Engineer: The target is bacterial riboflavin synthase: MFTGLIEKIGQIKKIQSDLKPTRLSIKTPFSKSLKIGESVAVNGVCLTVNKKKEDSFDIDIMPETLNCTTLGSLQKNDLVNLERALKLNDRLGGHFVQGHVDGVGTTKNIQQNKNGYRITIIPPPSLKKYIAHKGSIAVDGVSLTVSKLNKASFEIALIPHTLKNTTLARLKKNDKVNLEIDLLTRYLEHLQT

The starting minibinder is: LTPDERRQKLLRDAQAHLAMAEVMLAKHENAPDAGSPETQAEIRRYRRLIAVLRILIRRLEAQ

The predicted pose of the binder on its target:
Amino acid sequence: MFTGLIEKIGQIKKIQSDLKPTRLSIKTPFSKSLKIGESVAVNGVCLTVNKKKEDSFDIDIMPETLNCTTLGSLQKNDLVNLERALKLNDRLGGHFVQGHVDGVGTTKNIQQNKNGYRITIIPPPSLKKYIAHKGSIAVDGVSLTVSKLNKASFEIALIPHTLKNTTLARLKKNDKVNLEIDLLTRYLEHLQT
Amino acid sequence: LTPDERRQKLLRDAQAHLAMAEVMLAKHENAPDAGSPETQAEIRRYRRLIAVLRILIRRLEAQ
């Protein structure tokens, strides 16, 4: 379980696609404090640490995860959002993030002006009904509030802290992002059936 | 998965999320800044999630 508050930006050190499952090596300042078997969210995908070194850690990625998330498109030197799983002493902002990506969205538009930094994202059509004005959504593992809801897209507003501490400031038009819908919205749907 | 297997998985997941939400609600309620608007907003979110999960769990257990 995660919060959508990114702790560090990591960098892809190595990708071993010939291994089964595929192995990803990620460079991060907090690799020393990780434990083997610990969960880490990588761009909002919950993954298990299976090896660690002084400045990096390894995770294994199942084929379905490569196919259904942006992790399948990662390359060496790419930047990723990292969050360690919640611990008993953690204090929370954000919202509940499972690290289970519901779909991949496409960046439609990026605006930076006197009114702030805003990104427009096109979700998969199947997710549209779960995205609400002023609701929460995780974008590449980042907990965000939906500032505007359009017919086929939604808008998020990024504050300076988010821009400085996440990969979202580096997004360009047509970039893909991982989306996870709010847990509350998911369970409300189950009650309606 | 069969319909019953899907129901049992949903029930297990909902129970696990309820347990976590109750822990997080208690942490926020007992925090030094519990009176702040930000912490109160988080408390309201956890209470809503807990209420929804309790209803869903009762419905799933009744099937």

Analyst: All structures and binding outcomes here are model predictions, so experiments might show something different.

Engineer: The first trial is Asp13Ser+Arg45His+Tyr46Glu+Leu49Arg. Binder Asp13, on helix 1, grazes target Tyr187. On helix 2, Arg45 forms a salt bridge with target Asp182, Tyr46 touches Phe96, and Leu49 lies against Phe96 and Leu184. What happens?

Analyst: Predicted binding is far weaker, and the model cannot place the binder reliably. Putting charges against a hydrophobic patch is a plausible cause, though no substitution is isolated. The starting design remains the reference.

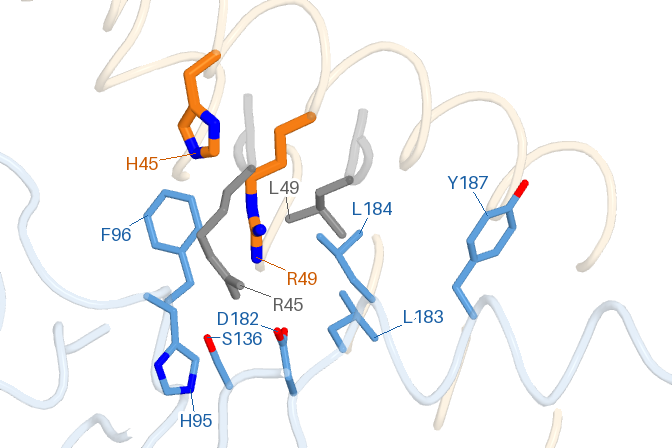
Leu49Arg and Arg45His near target Phe96, Asp182 and Leu184, with old side chains gray, new ones orange and target residues blue. Dashes in these pictures mark polar contacts in a single prediction; the text follows the consensus of the predictions, so the two can differ.

Engineer: What about Ala21Met+Arg59Gln? Binder Ala21 touches target Phe96, and Arg59 hydrogen-bonds to the target backbone at Leu191 and Thr193.

Analyst: It comes out behind in the prediction, with no dependable pose to inspect. Methionine may crowd Phe96, or the shorter glutamine may miss the backbone, but both are guesses.

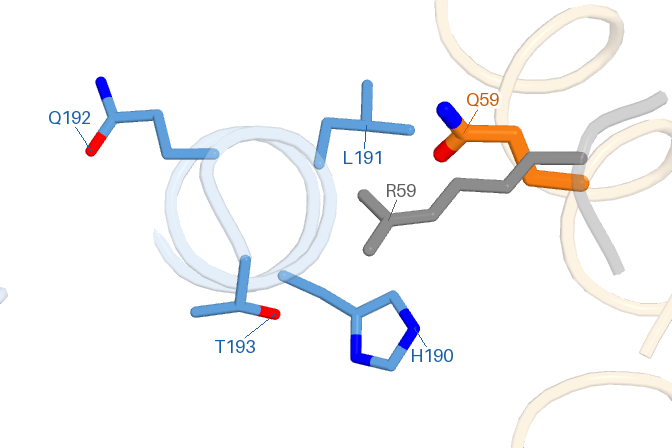
Arg59Gln beside target His190, Leu191, Gln192 and Thr193.

Engineer: And Met24Ile+Ile55Trp? Binder Met24 rests on target Phe96, and Ile55 on Leu191.

Analyst: That design is far less likely to bind, by the model. Its placement is uncertain, so contacts cannot explain the result. Isoleucine branches near the backbone and tryptophan is bulky, so either might fit poorly.

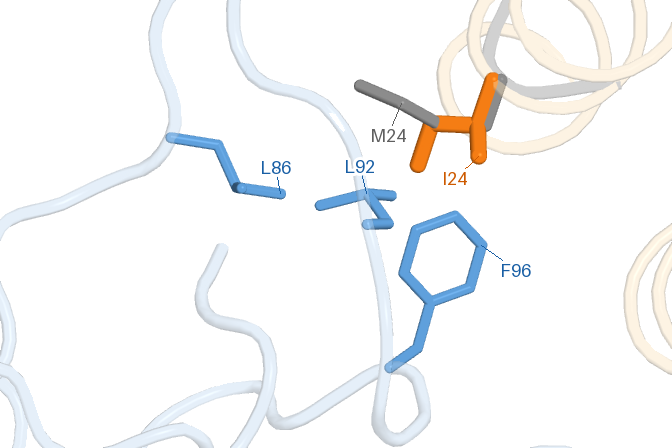
Met24Ile, overlaid on the earlier design's pose, with target Leu86, Leu92 and Phe96.

Engineer: Next is His28Asn+Arg45Tyr. Binder His28 touches target Leu92 and hydrogen-bonds to its backbone, while Arg45 has its salt bridge to Asp182.

Analyst: This comes out far ahead in the prediction and becomes the reference. Tyr45 hydrogen-bonds to target Asp182 and also lies against His95, Phe96 and Leu184. Asn28 only brushes Leu92, and binder Met24 loses contact with Phe96. Tyrosine plausibly helps by covering hydrophobic surface while still giving the aspartate a partner, although the two substitutions are not separated.

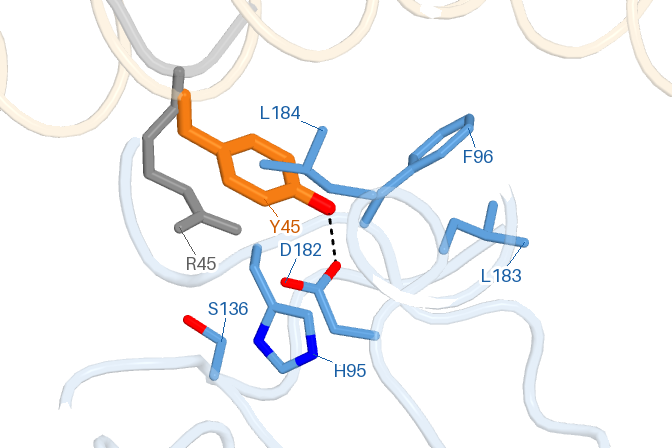
Arg45Tyr among target His95, Phe96, Asp182 and Leu184.

Engineer: How does Asp13Ala+Arg59Lys compare with that? Binder Asp13 skims target Tyr187, and Arg59 now lies against Leu191 and hydrogen-bonds to its backbone.

Analyst: Predicted binding is weaker, so neither is kept. Ala13 stays marginal, while Lys59 bonds to the backbone of target Thr193 and gives up Leu191. Arginine's broad, flat tip may suit the end of this target helix better than lysine's amine.

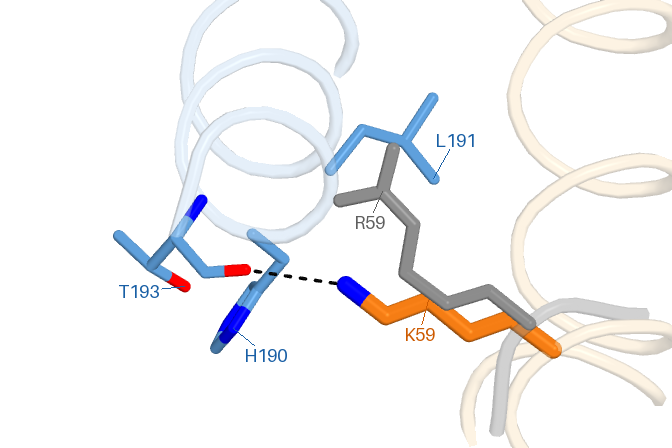
Arg59Lys with target His190, Leu191 and Thr193.

Engineer: Then Glu42Ser+Tyr46Leu, both on helix 2. Binder Glu42 touches target Gly93 and bonds to the Gly94 backbone. Tyr46 makes only glancing contact with His95 and Phe96.

Analyst: The pair is more likely to bind, by the model, and joins the reference. Ser42 hydrogen-bonds to the backbone of target Leu92, and Leu46 nestles against Leu92 and Phe96. Elsewhere, binder Met20, Met24 and Ala31 gain contact with target Met1, Phe96 and Arg91, respectively. The smaller side chains may let the target loop settle closer to both helices.

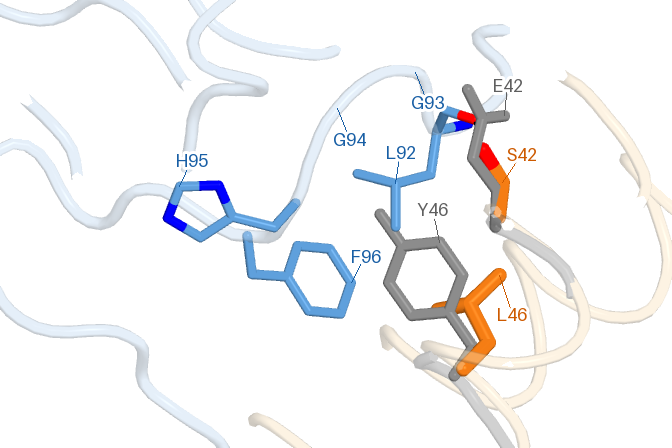
Glu42Ser and Tyr46Leu along the target loop from Leu92 to Phe96.

Engineer: What does Asp13Ile+Tyr45Phe do? Binder Asp13 still grazes target Tyr187. Tyr45 touches Leu92, His95, Phe96 and Leu184 and hydrogen-bonds to Asp182.

Analyst: It falls far behind in the prediction. Ile13 hardly engages the target. Phe45 keeps the other ring contacts but, lacking the hydroxyl, loses Asp182. That suggests the aspartate needs a hydrogen-bond donor when a ring covers its surroundings, though Ile13 could contribute to the drop.

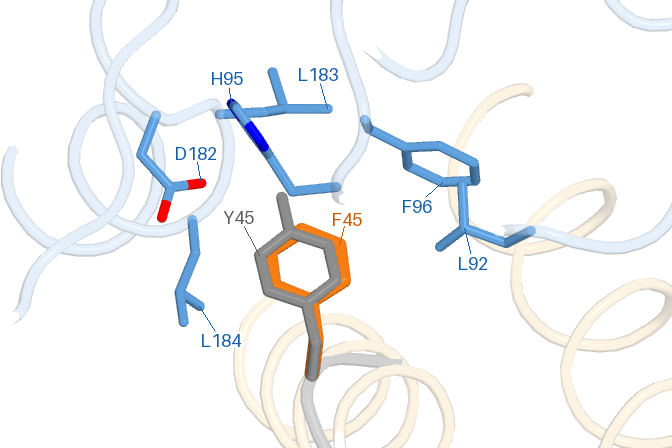
Tyr45Phe with target Leu92, His95, Phe96, Asp182 and Leu184.

Engineer: Consider Ala31Lys+Leu53Phe. Ala31, in the binder's loop, touches target Arg91, and binder Leu53 leans on Tyr187.

Analyst: Predicted binding is much weaker. Lys31 puts a positive charge near Arg91, while Phe53 touches target Leu183 as well as Tyr187. Binder Ala14 loses Tyr187, Arg48 loses Leu184, and Asn28 loses a hydrogen bond to the Leu92 backbone. Charge repulsion, a larger ring shifting the helices, or both could be responsible.

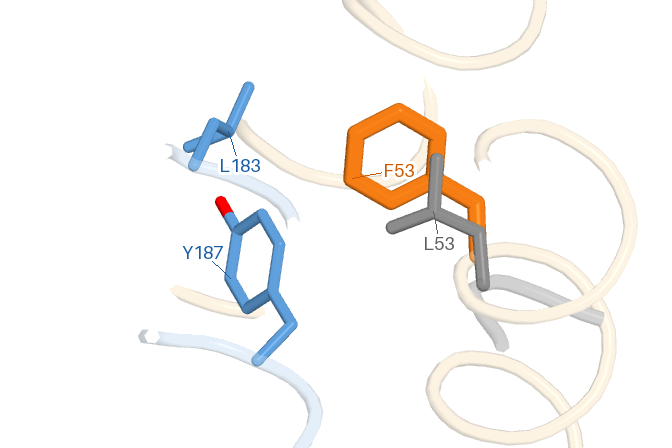
Leu53Phe next to target Leu183 and Tyr187.

Engineer: And Leu49Glu+Leu56Gly? Binder Leu49 contacts target Phe96 and Leu184, and Leu56 contacts Tyr187, His190 and Leu191.

Analyst: By the model, this is far less likely to bind, and no reliable arrangement emerges. Glutamate is costly to bury among hydrophobic groups, while glycine removes a side chain and tends to destabilize helices. Either could undermine the binding face of helix 2.

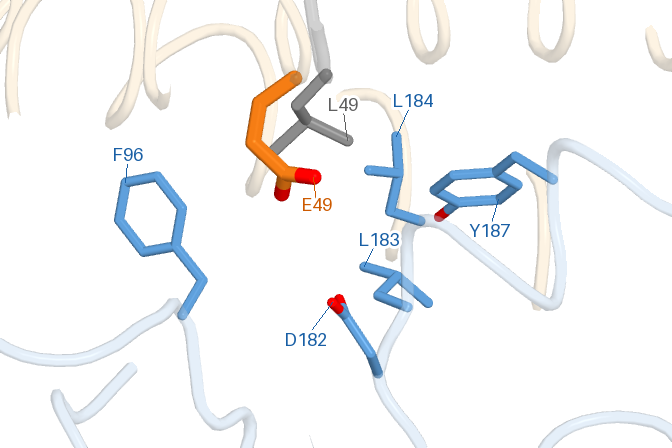
Leu49Glu near target Phe96, Asp182, Leu184 and Tyr187.

Engineer: Next comes Gln8Arg+Met24His+Lys27Val+Tyr45Trp. Binder Gln8 has no consistent partner. Met24 touches target Asp90, Arg91 and Phe96, and Lys27 touches Asn89 and bonds to the Leu88 backbone. Tyr45 has its ring contacts and its bond to Asp182.

Analyst: Predicted binding is stronger, and all four enter the reference. Trp45 keeps tyrosine's partners, including the Asp182 hydrogen bond, which its indole NH can donate. His24 touches target Leu86, Leu88 and Phe96 and bonds to the Asp90 backbone. Val27 meets Asn89 and Arg91, while Arg8 stays unengaged. Binder Asn28, Asp33 and Ser42 also gain contacts with this target loop. A closer fit there may explain the gain, but no single substitution can take the credit.

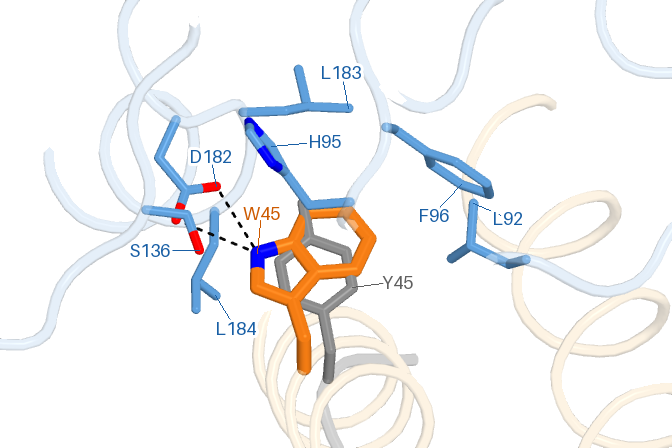
Tyr45Trp among target Leu92, His95, Phe96, Asp182 and Leu184.

Engineer: How about Ala21Met+Asn28Thr? Binder Ala21 sits against target Phe96, and Asn28 touches Leu92 and bonds to its backbone.

Analyst: It comes out behind in the prediction. Thr28 retains the backbone bond and touches target Arg91. Met21 still contacts Phe96, but binder His24 and Leu46 both lose that ring, and Leu10 loses Tyr187. Methionine may displace its neighbors from Phe96. That fits both trials containing Met21, though neither tests it alone.

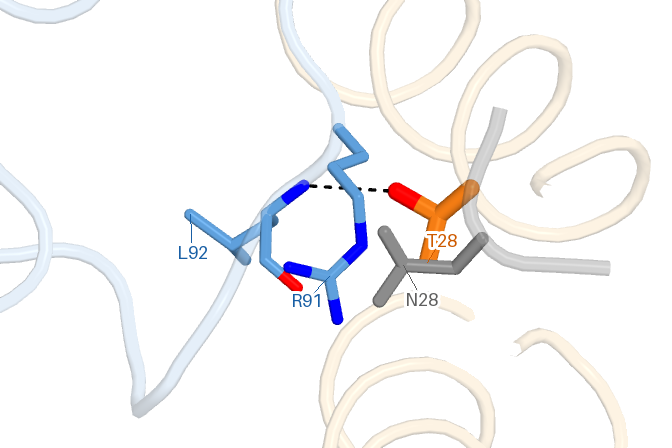
Asn28Thr beside target Arg91 and Leu92.

Engineer: What of Arg48Gln+Leu56Tyr? Binder Arg48 touches target Leu184, and Leu56 lies against Tyr187, His190 and Leu191.

Analyst: Predicted binding is about level, so the reference stands. Both new residues keep those partners, although binder Leu10 loses target Tyr187 and His190. Position 48 apparently does not need its charge, and position 56 seems to accept a ring without clear benefit.

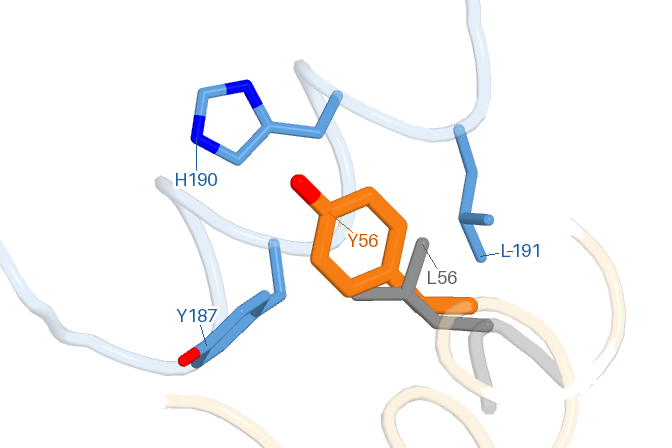
Leu56Tyr against target Tyr187, His190 and Leu191.

Engineer: Then Asp13Lys+Asp33Asn+Leu46Ala+Ile55Val. Binder Asp13 brushes target Tyr187, Asp33 forms a salt bridge with Arg91, Leu46 touches Leu92 and Phe96, and Ile55 touches Leu191.

Analyst: The model rates it less likely to bind. Lys13 remains peripheral and Val55 keeps Leu191, but Asn33 loses the salt bridge and Ala46 makes no lasting contact. Binder Val27 and Ala31 pick up target Leu92, while His24 loses Leu86 and its Asp90 bond. The space left by leucine may let the loop rearrange, though the lost charge could also matter.

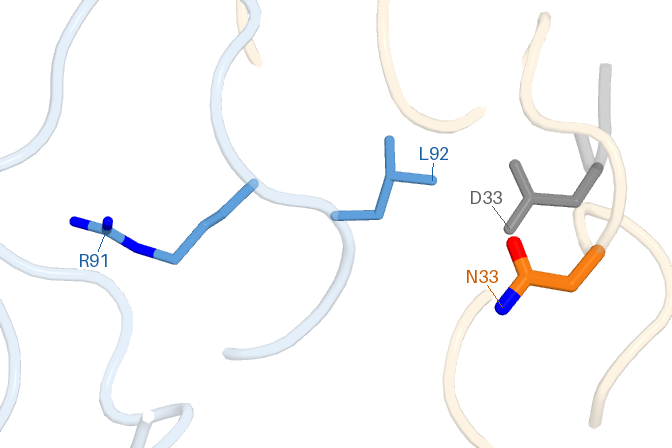
Asp33Asn near target Arg91 and Leu92.

Engineer: And Leu56Thr+Arg59Tyr? Binder Leu56 spans target Tyr187, His190 and Leu191, while Arg59 touches Leu191 and bonds to its backbone.

Analyst: Predicted binding is weaker. Thr56 reaches only Tyr187, Tyr59 just skims His190, and binder Val52 also loses Leu191. The likely cost is poorer coverage of that target leucine, together with the missing backbone bond.

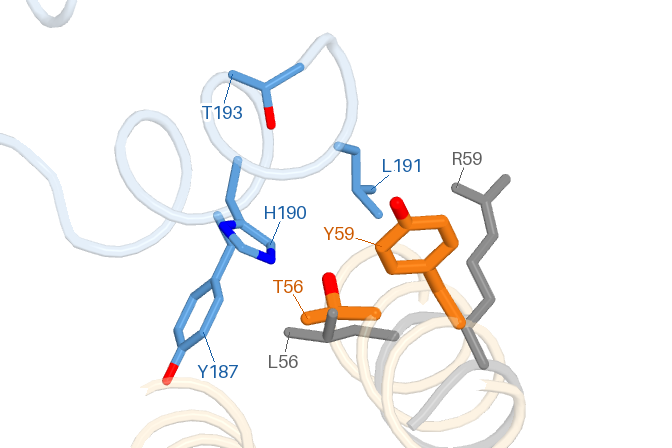
Leu56Thr and Arg59Tyr with target Tyr187, His190, Leu191 and Thr193.

Engineer: What happens with Asp33Gly+Arg48Asp? Binder Asp33 pairs with target Arg91, and Arg48 rests on Leu184.

Analyst: The prediction is essentially unchanged, and the reference stays. Gly33 scarcely reaches Arg91, but the backbone of binder Pro32 now hydrogen-bonds to it. Asp48 still touches Leu184. The salt bridge thus looks dispensable, perhaps because the backbone substitutes for it, and position 48 seems to tolerate either charge.

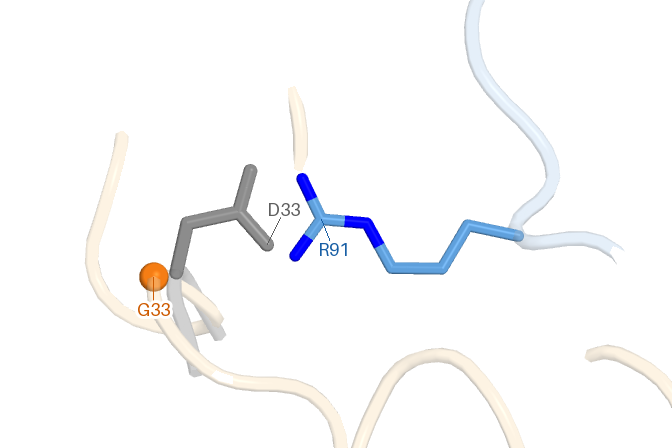
Asp33Gly beside target Arg91.

Engineer: How does Asp33Arg+Trp45Phe+Leu46Lys+Leu56Tyr fare? Binder Asp33 pairs with target Arg91. Trp45 bonds to Asp182 and touches His95 and Leu184, sharing Leu92 and Phe96 with Leu46. Leu56 covers Tyr187, His190 and Leu191.

Analyst: It lands far behind in the prediction. Arg33 loses Arg91, Phe45 loses Leu92, Phe96 and the Asp182 hydrogen bond, and Lys46 keeps only Phe96. Tyr56 retains its partners, while binder Leu10 again loses its own, and His24 loses its Asp90 bond. Since changes at 33 and 56 are tolerated in other trials, the missing donor at 45 and the charge at 46 are the likelier causes, although Arg33 may also be repelled by Arg91.

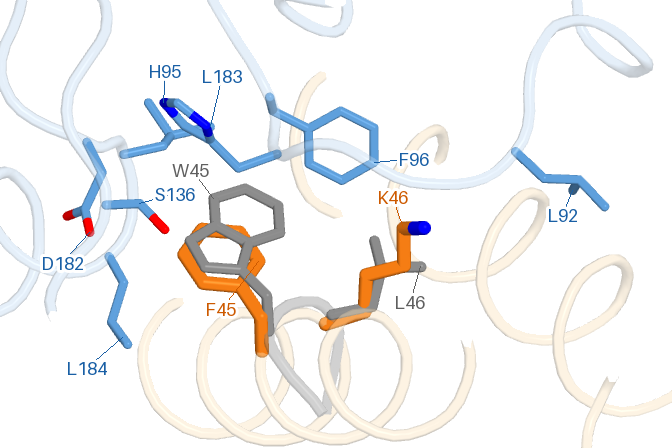
Trp45Phe and Leu46Lys with target Leu92, His95, Phe96, Asp182 and Leu184.

Engineer: Which design is best overall?

Analyst: The reference from the tenth trial, whose predicted binding is far stronger than the starting design's. It carries Gln8Arg+Met24His+Lys27Val+His28Asn+Glu42Ser+Arg45Trp+Tyr46Leu, and the model is confident in its interface.

Its sequence is: LTPDERRRKLLRDAQAHLAMAEVHLAVNENAPDAGSPETQASIRWLRRLIAVLRILIRRLEAQ

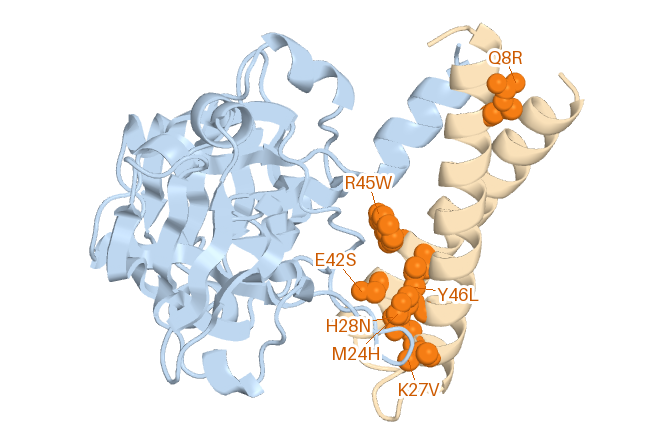
The whole final complex, with the target pale blue, the binder pale orange and side chains that differ from the start as orange spheres.

Engineer: So what does this target want from a binder?

Analyst: The predictions favor an aromatic hydrogen-bond donor at binder position 45, tryptophan or tyrosine, covering target His95, Phe96 and Leu184 while bonding to Asp182. Beside it, they favor leucines at 46 and 49 against the patch formed by target Leu92, Phe96 and Leu184, and a small residue at 21. The target loop's backbone suits compact polar partners such as binder His24, Asn28 and Ser42.

Along the target helix, the favored design surrounds Tyr187 and Leu191 with binder Leu10, Ala14, His17, Val52, Leu53 and Ile55, a sizable hydrophobic residue at 56, and arginine at 59. Positions 33 and 48 look more forgiving.

Because the substitutions come in groups, each preference is an inference. With that limit, the predictions disfavor phenylalanine at 45, charges at 46 or 49, small side chains at 46 or 56, extra bulk at 21, 53 or 55, and positive charge next to target Arg91.